# Swaps in an antibody Fv against YajC

The target is YajC, a Sec translocon accessory subunit from a Gemmatimonadota bacterium, possibly in part: MIAIVFIFYFLLIRPQRKEQKRQQEMIQNIRTGDEVVTSGGIVGEVIRADPDRLIIRTAGESKIAVERIRVSRKIEVGEKQR

The starting binder is an antibody Fv: VH: QVQLVQSGAEVKKPGASVKLSCKASGYTFLRYDIHWVRQAPGQSLEWLGWIKPRNGNTQYSQKFQDRVTITRDTSARTSYMELSSLRSGDTAVYFCARIDVGDGKYILDYWGKGTLVTVSS VL: DIQMTQSPDSLAVSLGERATINCKSSQSLDLSQFGLTFLAWYQQKPGQPPKVLIYWPGKRASGVPDRFSASGSGTDFTLTISSLQAADVAVYYCHQSWTSRHTFGQGTKVEIK

This is the structural model for those sequences.
């Protein structure tokens, strides 16, 4: 019984907490010039990075404000964009 | 110290192509986009395009988009600009410059010395 | 593409006098709710590449003397040299970055009268 709880912690809970930390660190480190993908799938370049929101320039030259927490990922160095 | 070192002067005939290079040093090459700008003798600056070193994405001037190709080699920290179907009106000094976008400023803060391209029959 | 029109094309000013250069864009360059204006001023001396002077809002680049200032908003922008010096003889360009396809003005040549 006790060993099963420890197994669930290492297999299920610990990986989830690591991913949440990684996501939070990514969001906090977004800066001007980064390319990002939002939760809704909008892709853009960060042209201003405020503590609570970003201004993103999209492919159509639209400039939109997005909550910082709503960014799902940064497009990494060398990552192909589809 | 930031430097953009450009290739040497070129003389070309009409109809030919030219490929110029711009080697970057003194900064993280992948963090700054490279712009290409030309200037014919006694004329104004003309913006040609930019490249993002991170992924190779480009944007070109509408005037030149059919003839200009901008590329980069990340391992060589070098951007290239190729202009095809040359004509006498393409005689100019061709500059590369990096852009600083920090805090929403968009300034070309470091420039190469430029490469003279002369197109003559 | 955004057109950038400078005036005058050339300007002769006595040493110590004020030089004023105007730049007009074909559309607004302001994202005013966020304090951004996508306009910059460059100086180019003969045989040299351009050098950035001022970007918005009226921010002088490092090493640019206080005699250079800029104002304007929307579509109308002004560069001012409050007391012209011999070292200020150059061509001055405005530049827009509102769109991903950038544009320079045609330039204003400043000479000593």
């Amino acid at each position: 019984m006790i060993a099963i709880v420890f197994i669930f912690y290492f297999l299920l809970i610990r990986p989830q907490r690591k991913e949440q930390k990684r996501q939070q660190e990514m969001i906090q480190n977004i800066r001007t010039g980064d390319e990002v993908v939002t939760s809704g799938g909008i892709v853009g370049e960060v042209i201003r990075a405020d503590p609570d929101r970003l201004i993103i320039r999209t492919a159509g030259e639209s400039k939109i404000a997005v909550e910082r927490i709503r960014v799902s990922r940064k497009i990494e160095v060398g990552e192909k964009q589809r | 110290q930031v430097q953009l070192v450009q290739s040497g002067a070129e003389v070309k005939k009409p109809g030919a192509s030219v490929k110029l290079s711009c080697k970057a040093s003194g900064y993280t090459f992948l963090r700054y986009d490279i712009h290409w700008v030309r200037q014919a003798p006694g004329q104004s600056l003309e913006w040609l395009g930019w490249i993002k070193p991170r992924n190779g994405n480009t944007q070109y001037s509408q005037k030149f988009q059919d003839r200009v190709t901008i590329t980069r080699d990340t391992s060589a920290r070098t951007s290239y600009m190729e202009l095809s179907s040359l004509r006498s009106g393409d005689t100019a000094v061709y500059f590369c410059a990096r852009i600083d976008v920090g805090d929403g400023k968009y300034i070309l803060d470091y420039w190469g010395k430029g490469t003279l391209v002369t197109v003559s029959s | 593409d955004i057109q950038m029109t400078q005036s005058p094309d050339s300007l002769a000013v006595s040493l110590g006098e004020r030089a004023t250069i105007n730049c007009k864009s074909s559309q607004s360059l302001d994202l005013s709710q966020f304090g951004l204006t996508f306009l910059a001023w460059y100086q180019q001396k003969p045989g040299q590449p351009p050098k950035v002077l001022i970007y918005w809002p009226g921010k002088r680049a490092s090493g640019v003397p206080d005699r250079f200032s800029a104002s304007g908003s929307g579509t109308d922008f002004t560069l001012t040299i409050s007391s012209l010096q011999a070292a200020d003889v150059a061509v001055y360009y405005c530049h827009q970055s509102w769109t991903s396809r950038h544009t320079f003005g045609q330039g204003t040549k400043v000479e000593i009268k």

The site spans target strands carrying Glu35, Glu45, Ile47, Arg48, Arg57, Glu61 and Lys63, and loops around Thr32 and Val77. All structures are computed, and every binding outcome is a prediction drawn from them, not a measurement. Numbering is sequential along each chain. Binder residues are marked VH or VL, and unmarked residues belong to the target. The starting design is the current lead until a variant replaces it.

## The loops facing Ile47 and Lys63

Trial 1 is VH Asp103→Tyr + VL Trp98→Tyr. The aspartate grazes Thr32 and Ile47, while the tryptophan lies against Lys63 and hydrogen-bonds to it through the backbone. With these swaps, the binder is predicted to hold the target less firmly. Both tyrosines keep the old contacts, and VH Arg54 loses a backbone bond to Gly78. The local contacts do not explain the decline.

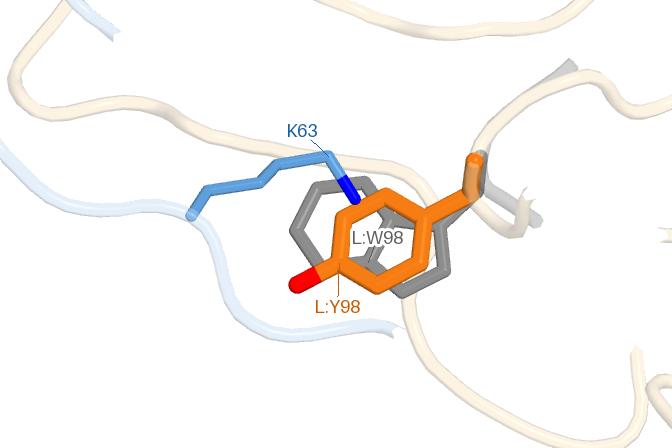
VL Trp98→Tyr beside Lys63, with the old side chain gray, the new one orange and target residues blue. In every panel, a dashed line is a polar contact in that particular model; only those that persist from model to model count as bonds in the text.

Trial 2 is VH Gly104→Tyr + VL Leu31→Phe. The glycine brushes Thr32 and Ile47, and the leucine rests on Lys63. This variant is predicted to underperform the current lead. No reliable binding pose emerges, perhaps because one or both rings need more room than is available.

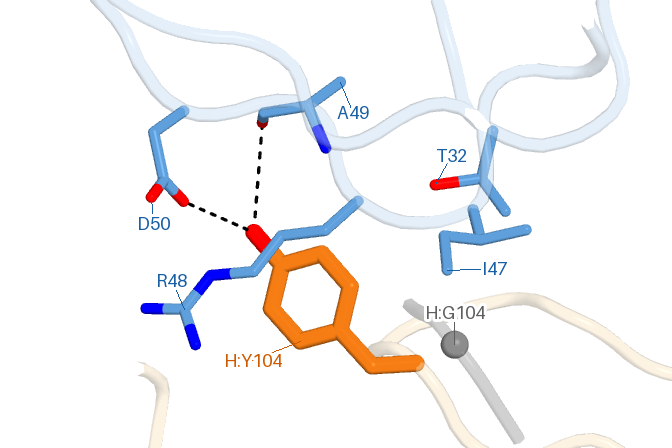
VH Gly104→Tyr with Thr32, Ile47 and Arg48.

## The acidic patch and the light-chain loops

Trial 3 is VH Lys52→Tyr + VH Arg54→Glu + VL Leu36→Ala + VL Trp98→Arg. The lysine touches Glu35 and forms a salt bridge with Glu45, and the arginine's backbone bonds to Gly78. The leucine and tryptophan cover Arg48 and Lys63, respectively. After these swaps, the binder is expected to bind far more loosely. Its placement becomes uncertain. Removing positive charge near glutamates and adding it near a lysine could both hurt.

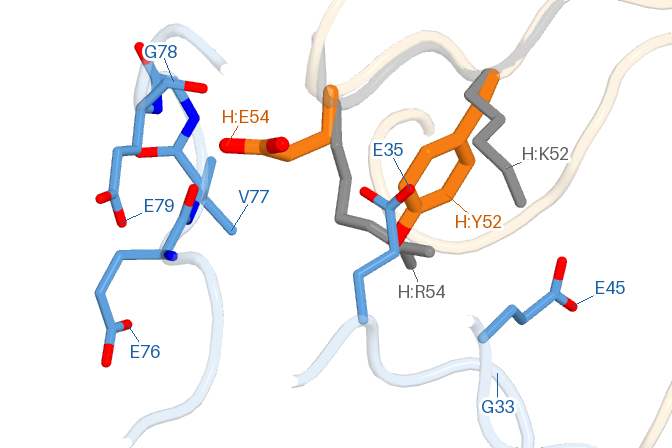
VH Arg54→Glu + VH Lys52→Tyr, overlaid on the current lead's pose near Glu35, Glu45 and Gly78.

Trial 4 is VH Lys52→Arg + VL Phe34→Asp. The lysine pairs with Glu45, while the phenylalanine covers Arg53 and Ile55 and makes a backbone bond to Arg48. Set against the current lead, the variant's predicted binding is about the same. The pose shifts, with salt bridges from VH Arg52 to Glu61, VL Asp34 to Arg53 and VH Asp33 to Arg57. These may only compensate for the contacts given up.

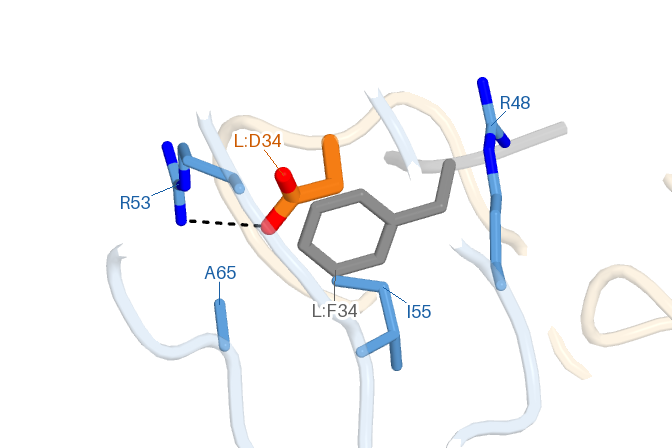
VL Phe34→Asp among Arg48, Arg53 and Ile55.

Trial 5 is VH Asp33→Ser + VH Lys52→Arg + VH Tyr106→Ile + VL Ser100→Arg. The aspartate sits near the like-charged Glu45, which the lysine and tyrosine both bind. The tyrosine also covers Ile47 and Arg57, and the serine bonds to Glu61. Together the swaps have a roughly neutral influence on predicted binding. VH Arg52 keeps the Glu45 bridge, and VL Arg100 bridges to Glu61 and bonds to the backbone of Arg57 and Thr58. VH Ser33 has no steady contact and VH Ile106 only skims Arg57, so gains and losses may cancel.

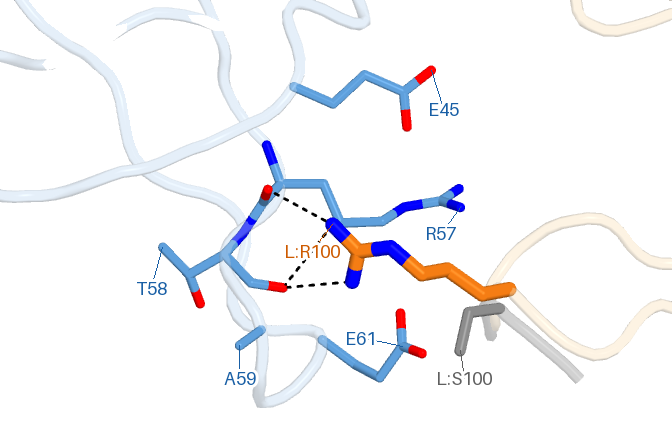
VL Ser100→Arg with Arg57, Thr58 and Glu61.

Trial 6 is VH Asn55→Ser + VL Ser97→Asp. The asparagine hydrogen-bonds to Glu35, and the serine's backbone bonds to Arg57. Carrying both swaps, the binder is predicted to be little different from the current lead. Both bonds survive, plausibly because serine can also donate a hydrogen bond and a backbone bond needs no particular side chain.

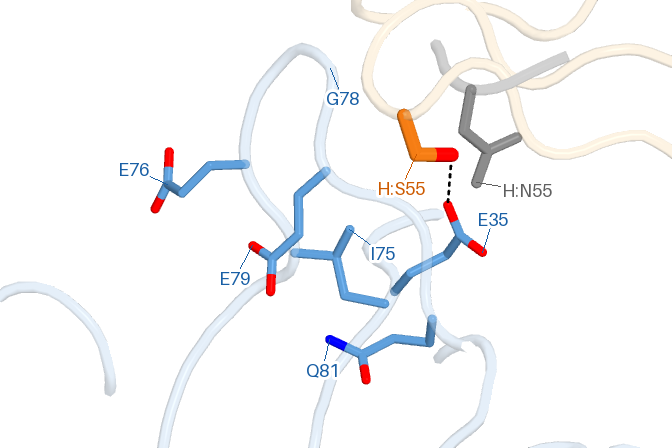
VH Asn55→Ser near Glu35, Ile75 and Glu76.

## The third loops and their neighbors

Trial 7 is VH Val101→Met + VL Ser100→Arg. The valine rests on Thr32, and the serine bonds to Glu61 through side chain and backbone. With this pair, the binder is predicted to hold the target more firmly, and it becomes the current lead. The methionine lightly touches Thr32, Gly33, Glu45 and Ile47. The arginine repeats its contacts from trial 5, despite the nearby positive charge of Arg57. Its reach and the Glu61 salt bridge may help, though neither swap is tested alone.

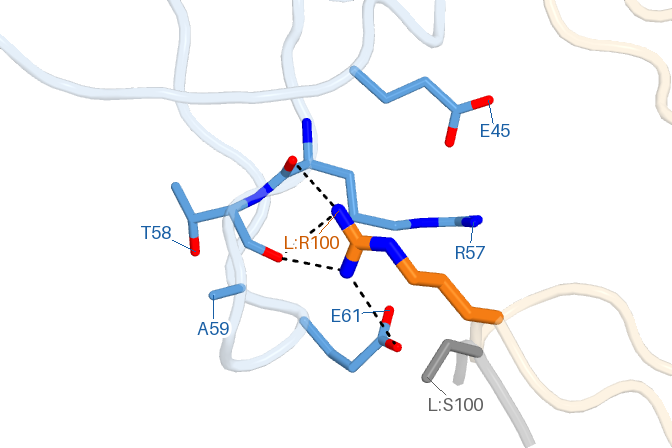
VL Ser100→Arg alongside Arg57, Thr58 and Glu61.

Trial 8 is VH Arg31→Glu + VH Arg54→Ile + VH Met101→Ser + VL Phe34→Asn. The first arginine presses against the target's own Arg31, and the second grazes Asp34 and Val77. The methionine skims the surface around Thr32, while the phenylalanine covers Arg53, Ile55 and Ala65. This variant is expected to bind less well than the current lead. VH Glu31 bridges to Arg31 and VH Ile54 meets Val77, but VH Ser101 touches less and VL Asn34 lets go of Arg53 and Ala65. Lost packing may outweigh the better charge match.

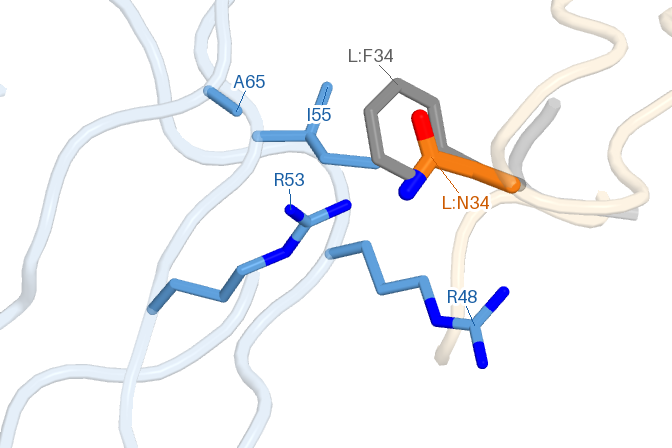
VL Phe34→Asn with Arg53, Ile55 and Ala65.

## The surface around Arg48

Trial 9 is VL Leu31→Ile + VL Leu36→Arg. These leucines lie against Lys63 and Arg48, respectively. After the swaps, predicted binding is far looser. Both contacts persist, but VL Arg36 brings positive charge up to Arg48, and VH Lys52 and VH Asn55 lose Glu35. Repulsion is a plausible cause.

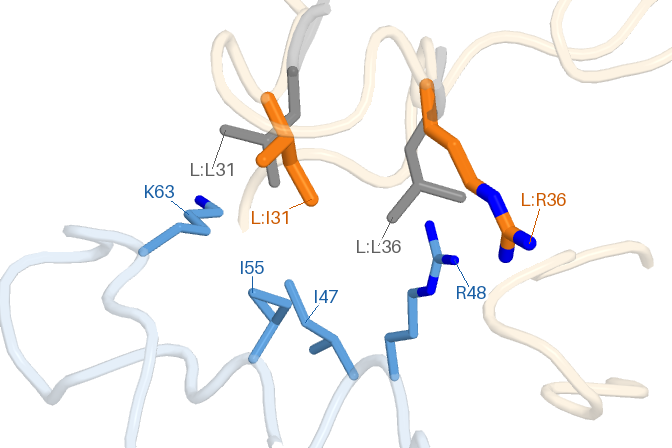
VL Leu31→Ile + VL Leu36→Arg near Arg48 and Lys63.

Trial 10 is VH Asp33→Tyr + VL Phe38→Glu + VL Trp98→Tyr + VL Arg100→Asn. The aspartate is near Glu45, the phenylalanine covers Ile47, the tryptophan holds Arg57 and Lys63, and the arginine grips Arg57, Thr58 and Glu61. Against the current lead, the variant's computed binding is far inferior. No dependable pose is found. A charge beside the nonpolar Ile47 may be costly, but any of the swaps could contribute.

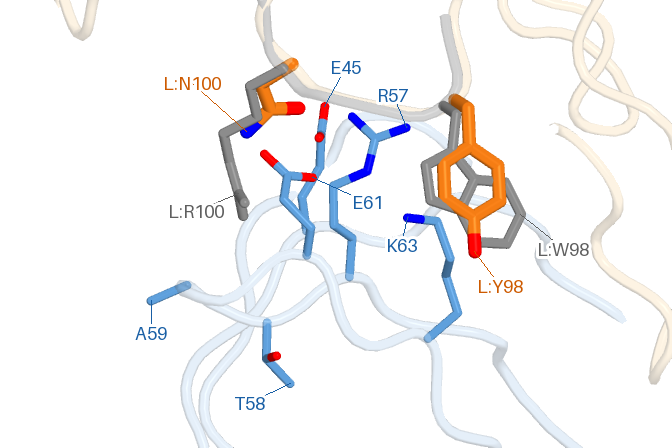
VL Arg100→Asn + VL Trp98→Tyr, overlaid on the current lead's pose near Arg57, Glu61 and Lys63.

Trial 11 is VH Asn55→Tyr + VL Leu36→Arg + VL Phe38→Tyr + VL Arg100→Asn. In that order, the old residues engage Glu35, Arg48, Ile47 and the stretch from Arg57 to Glu61. The combination is predicted to disfavor binding. VL Tyr38 adds a bond to the Ile47 backbone, and VL Asn100 keeps hydrogen bonds but no salt bridge. VH Tyr55 trades Glu35 for Ile75 and Val77, and VL Arg36 again faces Arg48. Poorer charge matching may outweigh the new contacts.

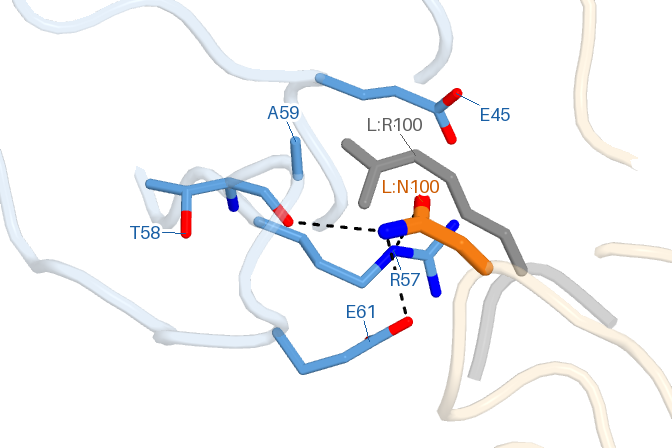
VL Arg100→Asn with Arg57, Thr58 and Glu61.

Trial 12 is VH Arg54→Leu + VH Gly104→Asp + VL Leu36→Met + VL Ser97→Thr. The arginine brushes Asp34 and Val77, and the glycine brushes Thr32 and Ile47. The leucine rests on Arg48, and the serine's backbone bonds to Arg57. Carrying these swaps, the Fv is predicted to be a stronger binder and becomes the current lead. VH Asp104 forms a salt bridge with Arg48, and VH Tyr106 gains a bond to the Ile47 backbone. VH Leu54 grazes Glu76 and Val77, and the VL contacts persist. The new bridge is a likely contributor, though not isolated.

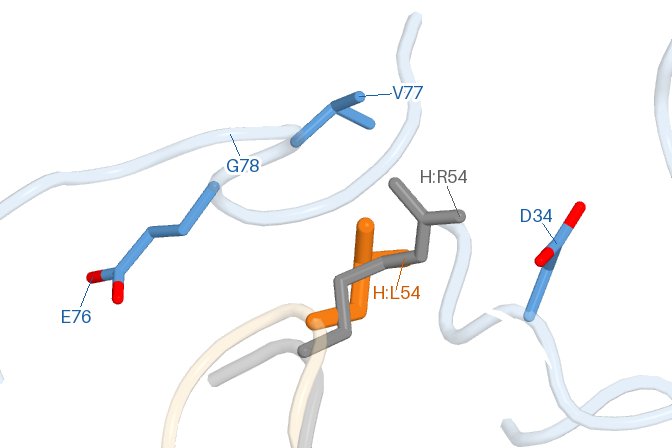
VH Arg54→Leu near Asp34, Glu76 and Val77.

Trial 13 is VH Asp104→Gly + VL Arg100→Gln. The aspartate pairs with Arg48, and the arginine bonds to the Arg57 backbone and lies against Glu61. With these swaps, the modelled hold on the target is less firm. The glutamine stays on Glu61 but drops the Arg57 bond. The Arg48 bridge disappears, as does the bond from VH Tyr106 to Ile47. This fits a useful role for either charged residue, or both.

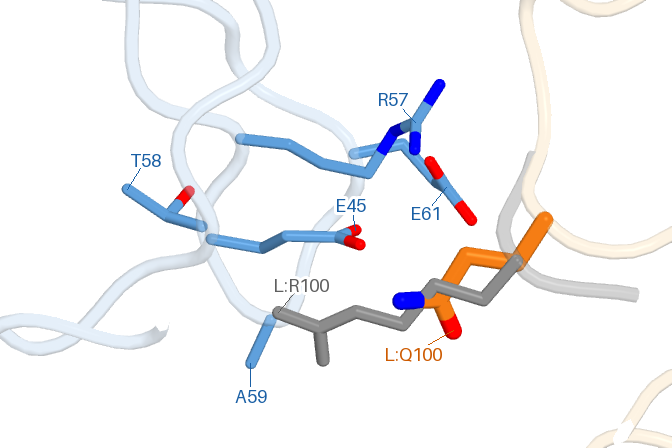
VL Arg100→Gln beside Arg57 and Glu61.

## The heavy-chain face

Trial 14 is VH Arg31→Trp + VH Tyr106→His. The arginine lies against the like-charged Arg31, while the tyrosine covers Ile47 and bonds to its backbone. This variant is predicted to outperform the current lead and takes its place. The tryptophan packs against Arg31 without repulsion, the histidine keeps both Ile47 contacts, and VH Met101 settles onto Ile47. Charge relief or a better fit of the smaller histidine ring could be responsible.

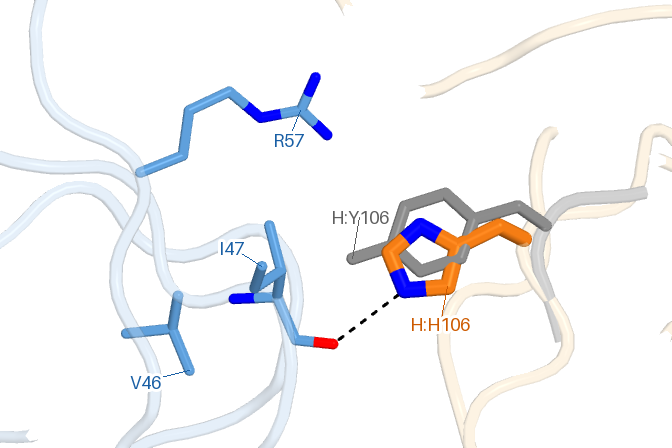
VH Tyr106→His with Val46, Ile47 and Arg57.

Trial 15 is VH Asn55→Tyr + VH Gly56→Ser + VH Asn57→Asp + VL Leu31→Ala. Both asparagines bond to Glu35, the first also to the Ile75 backbone. The glycine has no lasting contact, and the leucine touches Lys63. After the swaps, the binder is expected to bind more loosely. VH Tyr55 packs without those bonds, VH Asp57 puts negative charge near Glu35, and neither VH Ser56 nor VL Ala31 engages the target. Losing hydrogen-bond donors at Glu35 probably contributes.

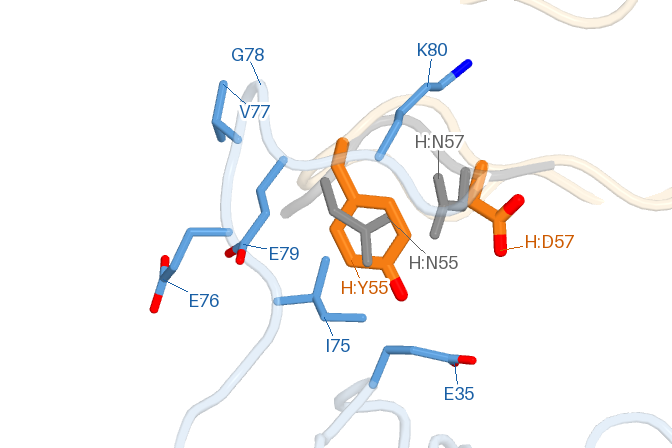
VH Asn55→Tyr + VH Asn57→Asp near Glu35, Ile75 and Glu76.

Trial 16 is VH Lys52→Tyr + VH Asn57→Ser + VH Met101→Leu + VH His106→Ile. The lysine bridges to Glu45, the asparagine bonds to Glu35, and the methionine and histidine flank Ile47. Compared with the current lead, predicted binding is far inferior. The pose cannot be assigned with confidence. Trial 3 shares both this result and VH Tyr52, which casts suspicion on losing the lysine's charge.

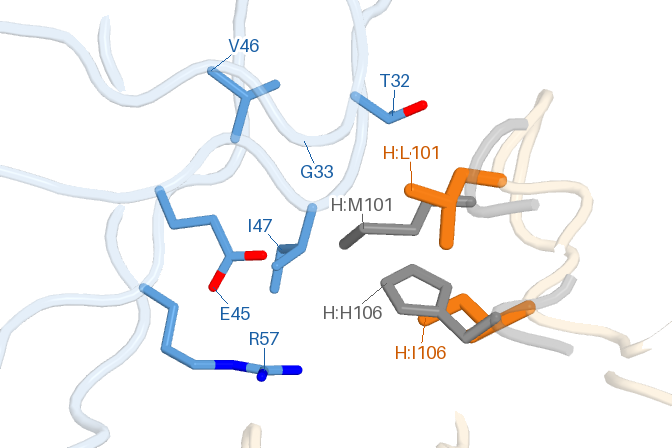
VH Met101→Leu + VH His106→Ile around Thr32, Gly33 and Ile47.

Trial 17 is VH Trp31→Arg + VH Leu54→Arg, restoring two starting residues. The tryptophan covers Arg31, while the leucine touches Glu76 and shares a backbone bond with Val77. The pair has little influence on predicted binding, so the current lead stays. Like charges meet again at Arg31, but VH Arg54 bridges to Asp34 and Glu76, near the positive Lys74. Either the effects cancel or neither position matters much.

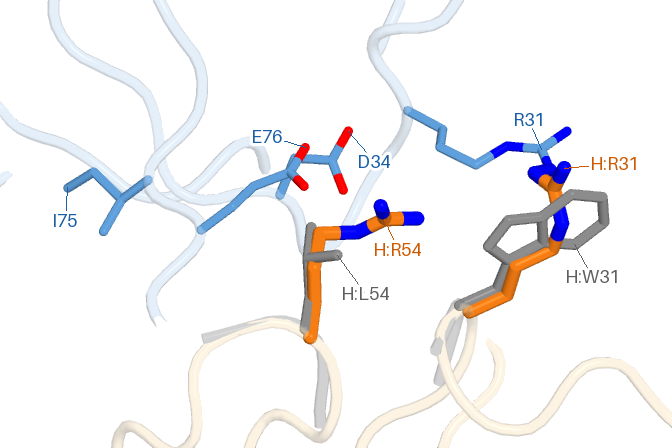
VH Leu54→Arg + VH Trp31→Arg with Arg31, Asp34 and Glu76.

Trial 18 is VH Leu54→Ile + VH Asn57→Pro. The leucine engages Glu76 and Val77, and the asparagine bonds to Glu35 and touches Gln81. Carrying both swaps, the Fv is predicted to be a weaker binder. The isoleucine packs only against Val77, the proline merely skims Glu35, and VH Asn55 loses its bond to Ile75. Proline cannot donate a hydrogen bond and may also distort the loop.

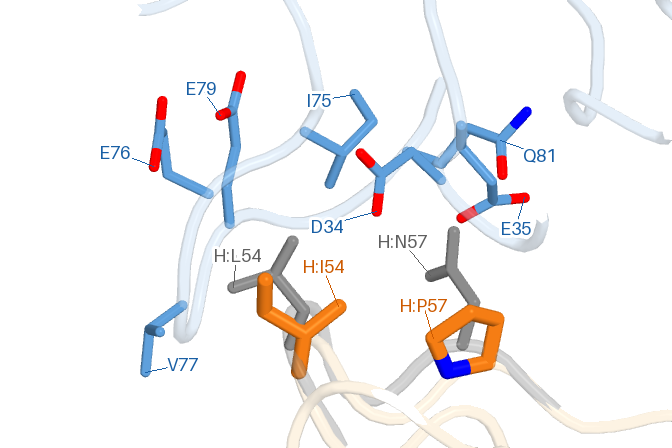
VH Leu54→Ile + VH Asn57→Pro near Glu35, Glu76 and Val77.

## The whole interface

The best design comes from trial 14 and carries the swaps of trials 7, 12 and 14. Its modelled interface is confident, and its predicted binding is far better than that of the start.

Its sequence is: VH: QVQLVQSGAEVKKPGASVKLSCKASGYTFLWYDIHWVRQAPGQSLEWLGWIKPLNGNTQYSQKFQDRVTITRDTSARTSYMELSSLRSGDTAVYFCARIDMGDDKHILDYWGKGTLVTVSS VL: DIQMTQSPDSLAVSLGERATINCKSSQSLDLSQFGMTFLAWYQQKPGQPPKVLIYWPGKRASGVPDRFSASGSGTDFTLTISSLQAADVAVYYCHQTWTRRHTFGQGTKVEIK

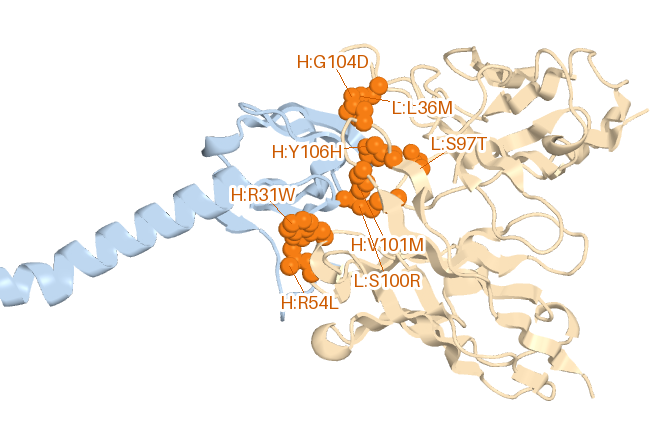
The final complex, with the target pale blue, the binder pale orange and side chains that differ from the start as orange spheres.

The predictions favor matching the target's charges patch by patch, although every swap is judged in combination. Glu45 and Glu35 suit a positive side chain at VH 52 and neutral hydrogen-bond donors at VH 55 and VH 57. Arg48 suits an aspartate at VH 104 and an uncharged, flexible residue at VL 36. From VL 97 to VL 100, backbone bonds anchor the loop on Arg57, Glu61 and Lys63, with arginine favored at VL 100.

Packing completes the interface. VH Met101, VH His106 and VL Phe38 surround Ile47, VL Phe34 covers Arg53 and Ile55, and VL Leu31 and VL Trp98 rest on Lys63. VH 31 and VH 54 appear more forgiving, accepting arginines as a pair.

The predictions argue against arginine at VL 36, tyrosine at VH 52 or VH 55, aspartate or proline at VH 57, and replacing VL Leu31 or VL Trp98. A new salt bridge is not reliably favored when it comes at the cost of packing.